Designing a nanobody against a Stage 0 sporulation protein A homolog

Our target is a homolog of Stage 0 sporulation protein A from Eubacteriales, and the sequence we use may cover just one domain of it. The site lies mostly on helices, where hydrophobic side chains sit among acidic ones, and it extends onto nearby loops and a strand.

Here is the target: MAYRIGICDDDPTAAQGLRDMVADWAKDTGIPCDIRLFPSAEAFLFAYADEKSYDILLLDVEMSGMDGISLARHLRCDNCRAQIIFITSHFEFVGDGYEVDALHYLTKPVAAQKLHTVLTRAAKRLATEPPSLLISCEGEMRKIYESDILYAESFLHDLVIHTKDGEYRIKGNIS

And here is the starting binder, a nanobody: DVQLQASGGGSVQAGGSLRLSCVASQNVTYFLFMGWYRQVPGSQRERVALIITGGTREAGSVEGRFTISRDNAKNSIYLQMNNLKPEDSAVYYCRADYGTYYWGQGTQVTVSS

Predicted starting complex, target first:
Amino acid sequence: MAYRIGICDDDPTAAQGLRDMVADWAKDTGIPCDIRLFPSAEAFLFAYADEKSYDILLLDVEMSGMDGISLARHLRCDNCRAQIIFITSHFEFVGDGYEVDALHYLTKPVAAQKLHTVLTRAAKRLATEPPSLLISCEGEMRKIYESDILYAESFLHDLVIHTKDGEYRIKGNIS
Amino acid sequence: DVQLQASGGGSVQAGGSLRLSCVASQNVTYFLFMGWYRQVPGSQRERVALIITGGTREAGSVEGRFTISRDNAKNSIYLQMNNLKPEDSAVYYCRADYGTYYWGQGTQVTVSS
Repeated sequence: MAYRIGICDDDPTAAQGLRDMVADWAKDTGIPCDIRLFPSAEAFLFAYADEKSYDILLLDVEMSGMDGISLARHLRCDNCRAQIIFITSHFEFVGDGYEVDALHYLTKPVAAQKLHTVLTRAAKRLATEPPSLLISCEGEMRKIYESDILYAESFLHDLVIHTKDGEYRIKGNIS
Repeated sequence: DVQLQASGGGSVQAGGSLRLSCVASQNVTYFLFMGWYRQVPGSQRERVALIITGGTREAGSVEGRFTISRDNAKNSIYLQMNNLKPEDSAVYYCRADYGTYYWGQGTQVTVSS
């Protein structure tokens, strides 16, 4: 199963450079990855609303509009468990990383060897995660960890999954 | 916990306008997403507009005729619906996301030819 990796950076050249480094890491390790670029925190949030299943996020701290720290706070409040790696020109934001359970901070310009080391740590943590389900609920894709499931109920053509955070109804469509 | 009350539905002729309102029991600025959804009998709910902290997006299926907005002082979001068509007839729901999602009760919109 491929890891879903999001890269948020409002500099297209920096974003492409990060994408290339992640792609090289995926090739070298044999870990399949789907890599997606976002030019802003807002662009990411609109995509995330449709599909809450990212595994690793590389977030530029200094973006116009919503900054990377603010984005990470919102994601953690939404129970996003993705491994977060901040990319920054300034180290003064390191303390804020503890509040959002960030895996690491990397300074610009990003050294590929450092990024690959951090990505390998992220992959190791993801490999030890509890099993999860990817469901389609109300036309949206969502990852639900099995450890968060309290019970499930079956009704005619529907399945209702009860979790610590609420209920998710799945239509019984096969298509 | 979170309660959402949707209102403003009704009957209107094609080409008309309606404004839907959704009042939240908590400060609307704390939700990561708020949105409007609609449902006709026998179909899944369809998102027609979404608001986040940094912006809004309307679904392409409404062809730029609907506008979502937020009033923080009134703990409310709104859906301004212009140039209504018979295919817009549905029950409209508001939803708020904060770790999980919360639905309001529906308000019926009926557009006659």

We number each chain sequentially, without an antibody numbering scheme. Every structure and binding outcome that follows comes from computation, and none has been measured.

At the start, the binder's CDR1 rests against target Leu45 and its neighbours, and CDR2 gathers around target Phe46. CDR3 reaches target Lys52, Cys77 and Asp78, while several framework residues add contacts of their own. Each mutant is made from, and compared with, the best design so far, which we call the baseline.

1. We begin in CDR3 with Tyr98 to Lys. The tyrosine lies against target Cys77. Predicted affinity increases greatly, and this mutant becomes the baseline. The lysine lies against the same cysteine, so the contacts alone do not explain the gain. One plausible reading is that a flexible, positive side chain suits the surroundings of the target's acidic Asp78 better than a bulky ring does, although no salt bridge appears.

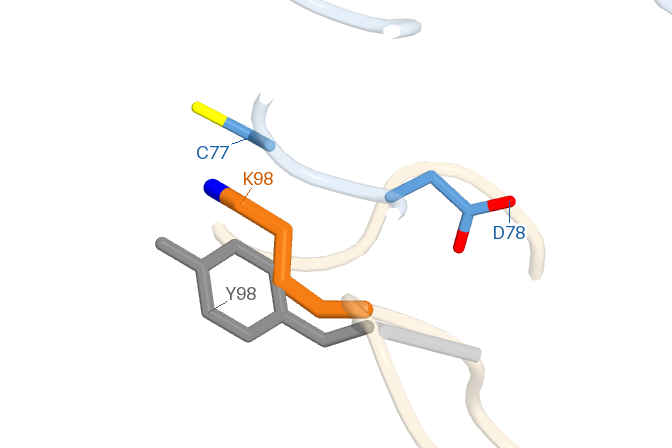
Tyr98 to Lys, with the old side chain in gray, the new one in orange, and target Cys77 and Asp78 in blue. These views use one predicted model apiece and draw its polar contacts as dashes; the description keeps to bonds found in a majority of the models.

2. Now take Phe33 to Trp in CDR1, where the phenyl ring sits against target Leu45, Tyr48 and Ala49. The predicted effect is negative, so we keep phenylalanine. Tryptophan retains those contacts, reaches target Lys52 and Asp78, and forms a hydrogen bond to the backbone of target Leu45. The larger ring may crowd this spot, and touching more of the target need not mean fitting it better.

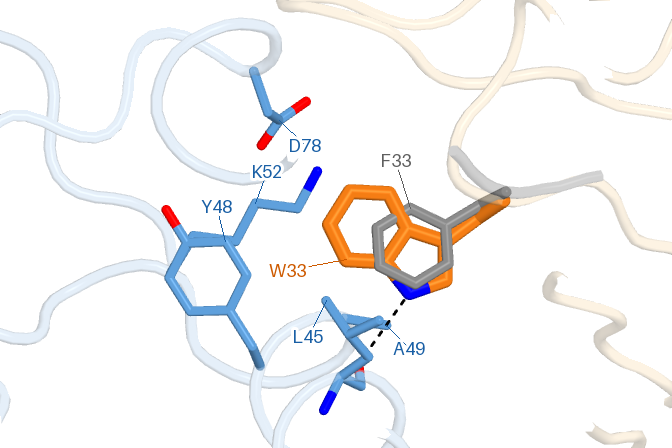
Phe33 to Trp, with target Leu45, Tyr48, Ala49, Lys52 and Asp78.

3. Next door, we have Leu32 to Asn. The leucine contacts target Leu45, His74 and Asp78. Predicted binding is sharply reduced, and the baseline stands. The mutant cannot be placed reliably on the target, so we have no new contacts to inspect. Asparagine is close to leucine in size but polar, which suggests that hydrophobic packing is what matters here.

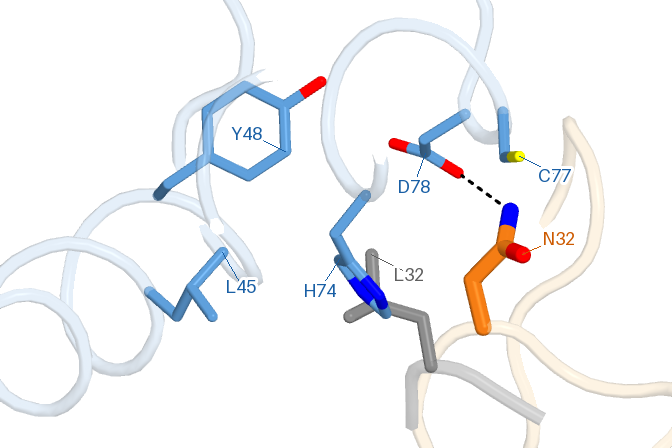
Leu32 to Asn, among target Leu45, Tyr48, His74, Cys77 and Asp78.

4. This mutant pairs Thr56 to Leu in CDR2 with Gly99 to Ala in CDR3. The threonine only grazes target Phe46, and the glycine backbone hydrogen-bonds to target Asp78. Together the substitutions are predicted to improve binding, and both enter the baseline. Leu56 settles against target Glu42 and Phe46, while Ala99 keeps the backbone bond and adds another to target Arg142. The framework contacts shift too: binder Tyr37 switches from target Glu140 to Asp50, and binder Arg45 gains a salt bridge to target Glu138. Binder Arg47 loses its bridge to target Glu140, and in CDR2, Arg57 eases off target Phe46. Better hydrophobic cover of that ring is a reasonable explanation, but we cannot divide the credit between the substitutions.

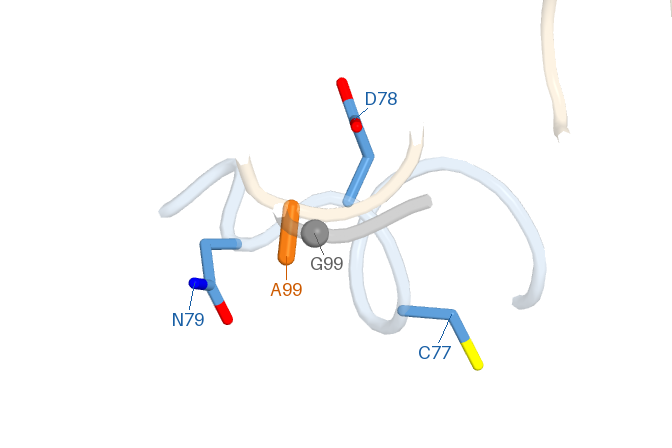
Gly99 to Ala, beside target Cys77, Asp78 and Asn79.

5. In CDR2 again, consider Arg57 to Gln. The arginine now just brushes target Phe46. Predicted binding is essentially unchanged, and arginine stays. Glutamine touches the ring just as lightly, as we might expect of a peripheral position. Binder Tyr37 loses contact with target Asp50, and binder Arg47 loses a hydrogen bond to the backbone of target Phe46, apparently at little cost.

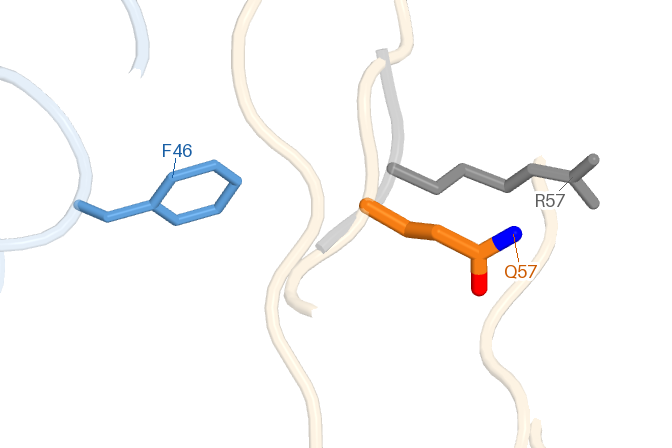
Arg57 to Gln, near target Phe46.

6. Here we combine Phe33 to Glu with Glu58 to Phe. Binder Phe33 rests on target Leu45, Tyr48 and Ala49, while Glu58, in CDR2, leans on target Phe46. Predicted affinity decreases steeply, and neither substitution is kept. No dependable model of the complex emerges. Putting a negative charge against a largely hydrophobic patch on an acidic surface could be costly, but either substitution, or both, may be responsible.

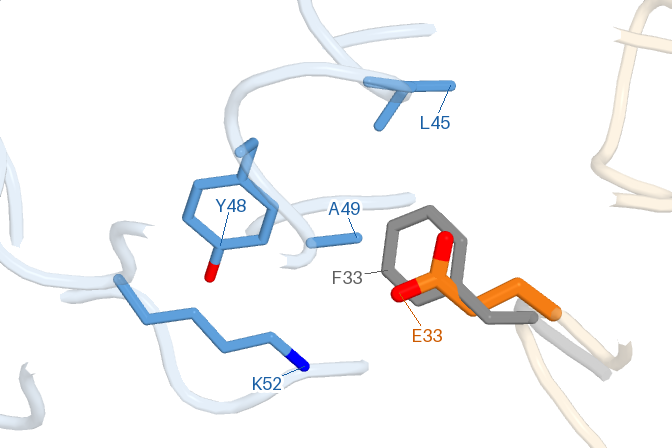
Phe33 to Glu, with target Leu45, Tyr48, Ala49 and Lys52.

7. What about Leu50 to Phe? This CDR2 leucine also presses against target Phe46. The substitution is predicted to impair binding severely, so leucine remains. The mutant's position on the target is uncertain, and we can only infer the cause. Both side chains are hydrophobic, which points to shape: a rigid ring may not fit where the smaller, branched leucine does.

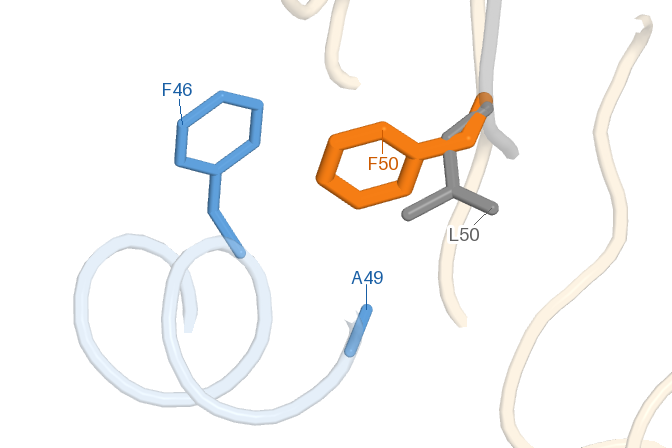
Leu50 to Phe, facing target Phe46 and Ala49.

8. We return to CDR1 for Phe33 to Gly, removing the ring that meets target Leu45, Tyr48 and Ala49. The predicted effect is roughly neutral, and the baseline holds. Glycine makes no lasting contact, but binder Leu32 now reaches target Tyr48, binder Leu50 reaches target Ala49, and binder Ala99 reaches target Asn79. Among the losses are the salt bridge from binder Asp97 to target Lys52 and the contact of binder Tyr101 with target Tyr168. The ring seems dispensable, perhaps because its neighbours take over some of its packing.

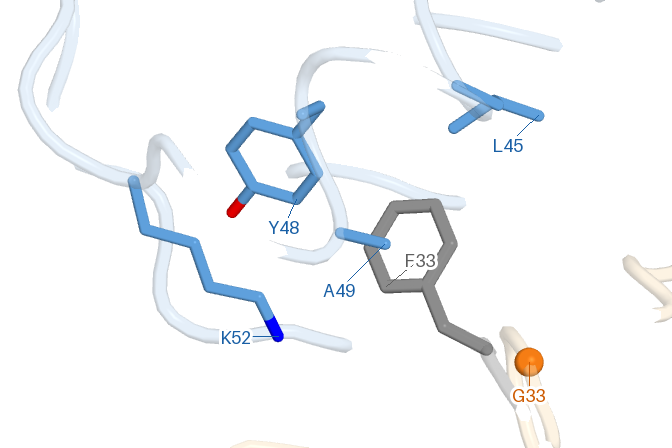
Phe33 to Gly, with target Leu45, Tyr48, Ala49 and Lys52.

9. Now we have Glu58 to Tyr on its own. The glutamate lies against target Phe46. Predicted binding is reduced, and we keep glutamate. Tyrosine finds no stable partner, although binder Arg57 gains packing against target Phe46 and binder Tyr101 against target Glu138. The framework contacts lost in mutant 5 disappear again. Since that loss is tolerated there, the likelier cause is that tyrosine fails to take the glutamate's place beside the target ring.

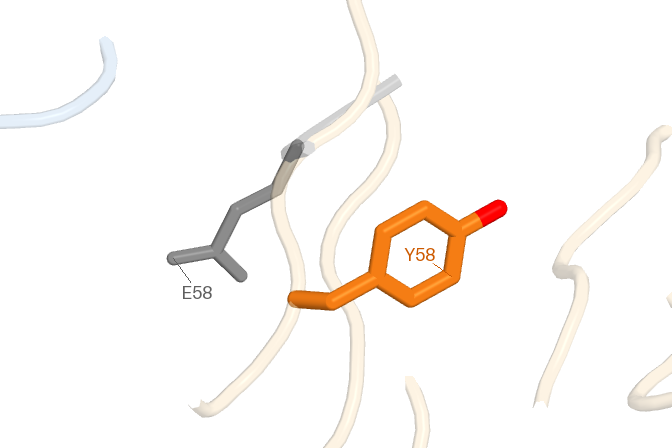
Glu58 to Tyr, with the old binder laid onto the new pose and no target residue near enough to draw.

10. This mutant joins Glu58 to Gly with Asp97 to Ala. The glutamate contacts target Phe46, and the CDR3 aspartate forms a salt bridge with target Lys52. The predicted effect is strongly negative, and we carry neither forward. There is no trustworthy pose to examine. Both substitutions strip away a contacting side chain, and glycine may also loosen the backbone. We cannot simply blame the salt bridge, since mutant 8 loses it with little net effect.

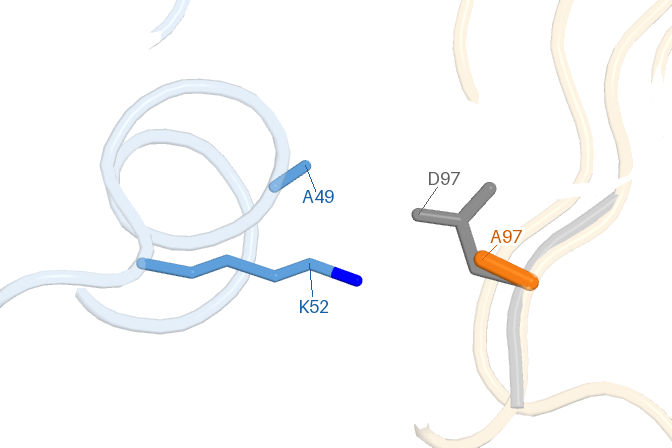
Asp97 to Ala, with the mutant laid onto the earlier design's pose beside target Ala49 and Lys52.

11. Next comes Phe33 to His, which offers a different ring to target Leu45, Tyr48 and Ala49, the phenylalanine's partners. Predicted affinity decreases, leaving the baseline as it is. Histidine still lies against target Tyr48 and Ala49, but trades packing on target Leu45 for a hydrogen bond to its backbone. Among other shifts, binder Tyr37 moves from target Asp50 back to Glu140, and binder Arg45 loses its bridge to target Glu138. Tryptophan makes the same backbone bond, so perhaps that bond does not repay the cost of fitting a nitrogen-bearing ring here.

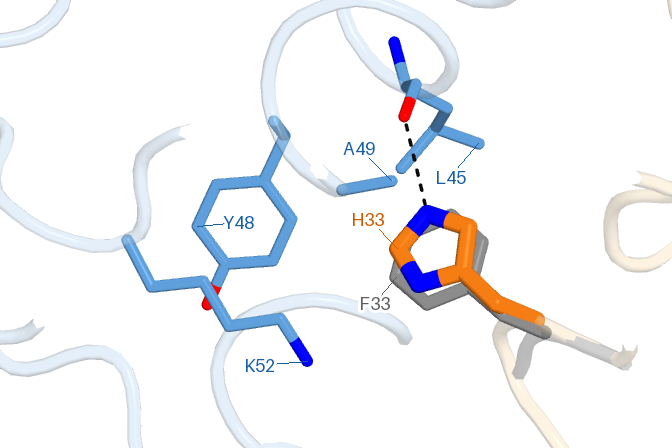
Phe33 to His, with target Leu45, Tyr48, Ala49 and Lys52.

12. At the same position, take Phe33 to Ser, again replacing the ring that covers target Leu45, Tyr48 and Ala49. Predicted binding is improved, and serine joins the baseline. It only skims target Ala49, while binder Leu32 picks up target Tyr48 and binder Leu50 picks up target Ala49. Binder Arg95 is no longer close to the like charge of target Lys52, though binder Asp97 now approaches target Asp78. Binder Tyr101 and Trp103 lose contacts with target Tyr168 and Glu138, respectively. A small residue may let the leucines settle in, but glycine allows that too. Serine's advantage may come from preserving the bridge between binder Asp97 and target Lys52, or from a less flexible backbone.

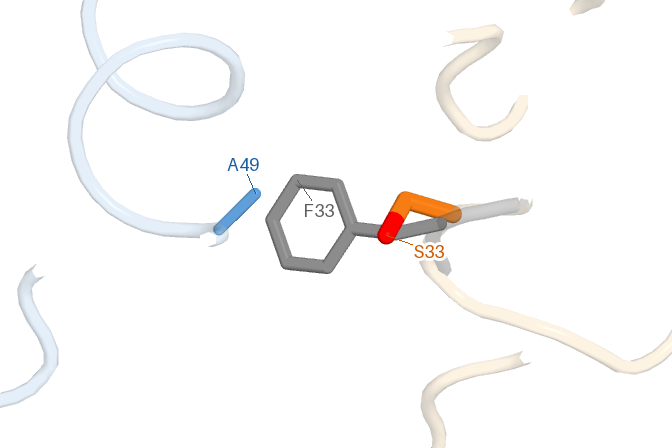
Phe33 to Ser near target Ala49, with the old binder laid onto the new pose.

13. We move to CDR3 for Arg95 to His. The arginine forms a salt bridge with target Asp50 and a hydrogen bond to the backbone of target Ala49. Predicted affinity decreases markedly, so arginine is retained. Histidine makes no persistent contact with the target. Being shorter and mostly uncharged, it probably lacks both the reach and the charge for these interactions.

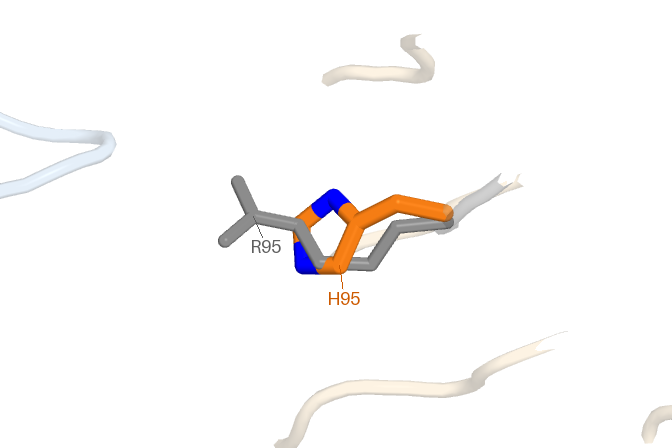
Arg95 to His, with the old binder laid onto the new pose and no target residue near enough to draw.

14. Back in CDR2, we have Leu56 to Asn. The leucine touches target Glu42 and Phe46. Predicted binding is about the same, and the baseline keeps leucine. Asparagine holds on to target Glu42 but gives up Phe46. This suggests that hydrophobic cover from this position is not essential, and it cautions us against crediting leucine alone for mutant 4.

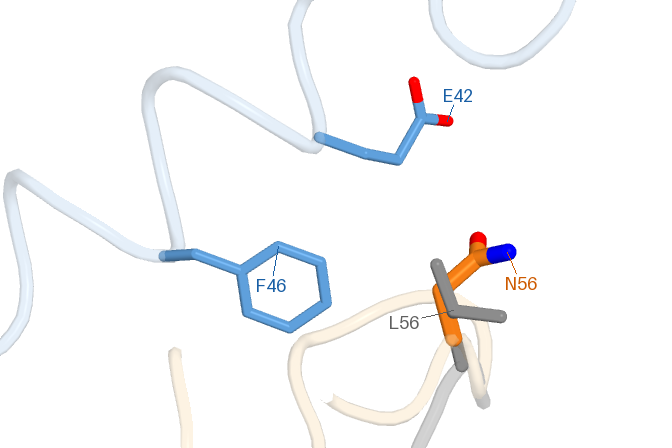
Leu56 to Asn, beside target Glu42 and Phe46.

15. One residue along is Arg57 to Ser, where the arginine makes only glancing contact with target Phe46. Predicted affinity hardly moves, and the substitution is not adopted. Serine's contact is equally faint. With arginine, glutamine and serine all faring alike, neither length nor charge seems to matter much here.

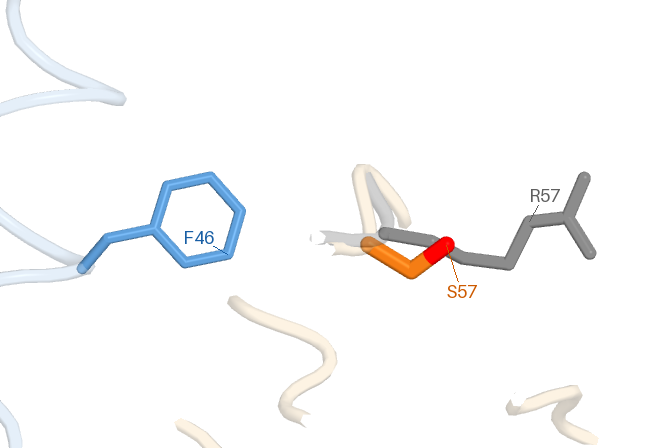
Arg57 to Ser near target Phe46, with the old binder laid onto the new pose.

16. Now consider Thr100 to Arg in CDR3. The threonine lightly touches target Asp165. The predicted effect is about neutral, so threonine stays. Arginine rests against target Gly166, and binder Gln44 gains a contact with target Gly139. No salt bridge forms with the nearby aspartate, which may be why the added charge brings no clear benefit.

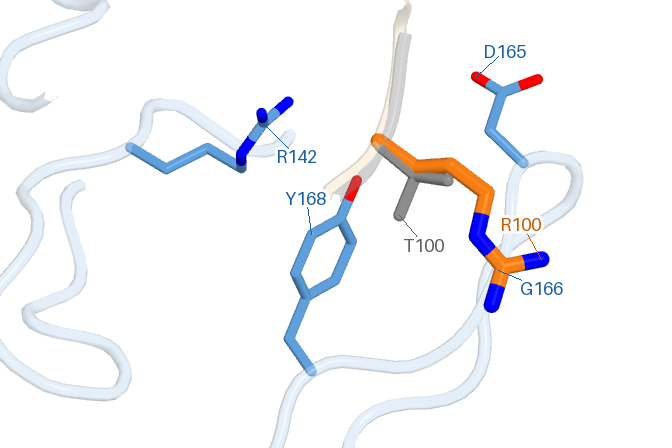
Thr100 to Arg among target Arg142, Asp165, Gly166 and Tyr168, with the old binder laid onto the new pose.

Our best design is therefore mutant 12, which carries Phe33 to Ser, Thr56 to Leu, Tyr98 to Lys and Gly99 to Ala. Its predicted binding is greatly improved over the start, and its interface is modelled with confidence.

Here is its sequence: DVQLQASGGGSVQAGGSLRLSCVASQNVTYFLSMGWYRQVPGSQRERVALIITGGLREAGSVEGRFTISRDNAKNSIYLQMNNLKPEDSAVYYCRADKATYYWGQGTQVTVSS

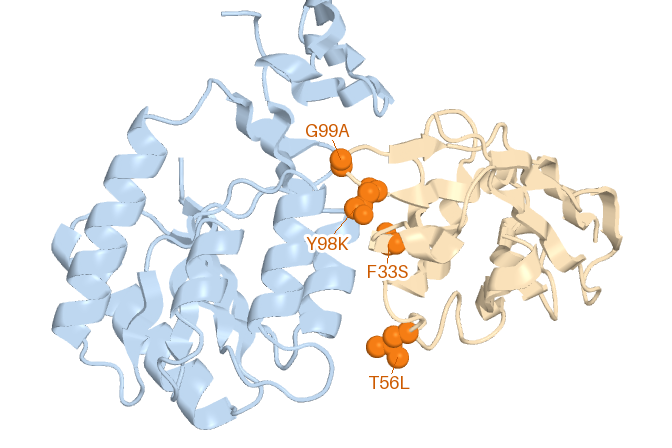
The whole final complex, with the target in pale blue, the binder in pale orange, and side chains that differ from the start as orange spheres.

So what does this target want from a binder? The predictions favor medium-sized aliphatic side chains over the helical patch formed by target Leu45, Phe46, Tyr48 and Ala49. Binder Leu32 and Leu50 appear central, joined by Ile52, which we have not varied. At binder position 33, the small serine does best of the residues tried.

Around that core, the predictions favor binder Arg95 reaching target Asp50, and lysine over tyrosine at binder position 98. They support keeping binder Glu58 against target Phe46 and, less certainly, binder Asp97 paired with target Lys52. Binder Leu56 and Ala99 are favored as a pair, although position 56 also accepts asparagine, and positions 57 and 100 tolerate the substitutions tried.

As for what to avoid in the binder, the predictions argue against polar asparagine at 32, aromatic bulk at 50 or 58, tryptophan or histidine at 33, and giving up the long, positive side chain at 95. They favor a compact hydrophobic fit with well-placed charges around it, and extra contacts alone are no guarantee of higher predicted affinity.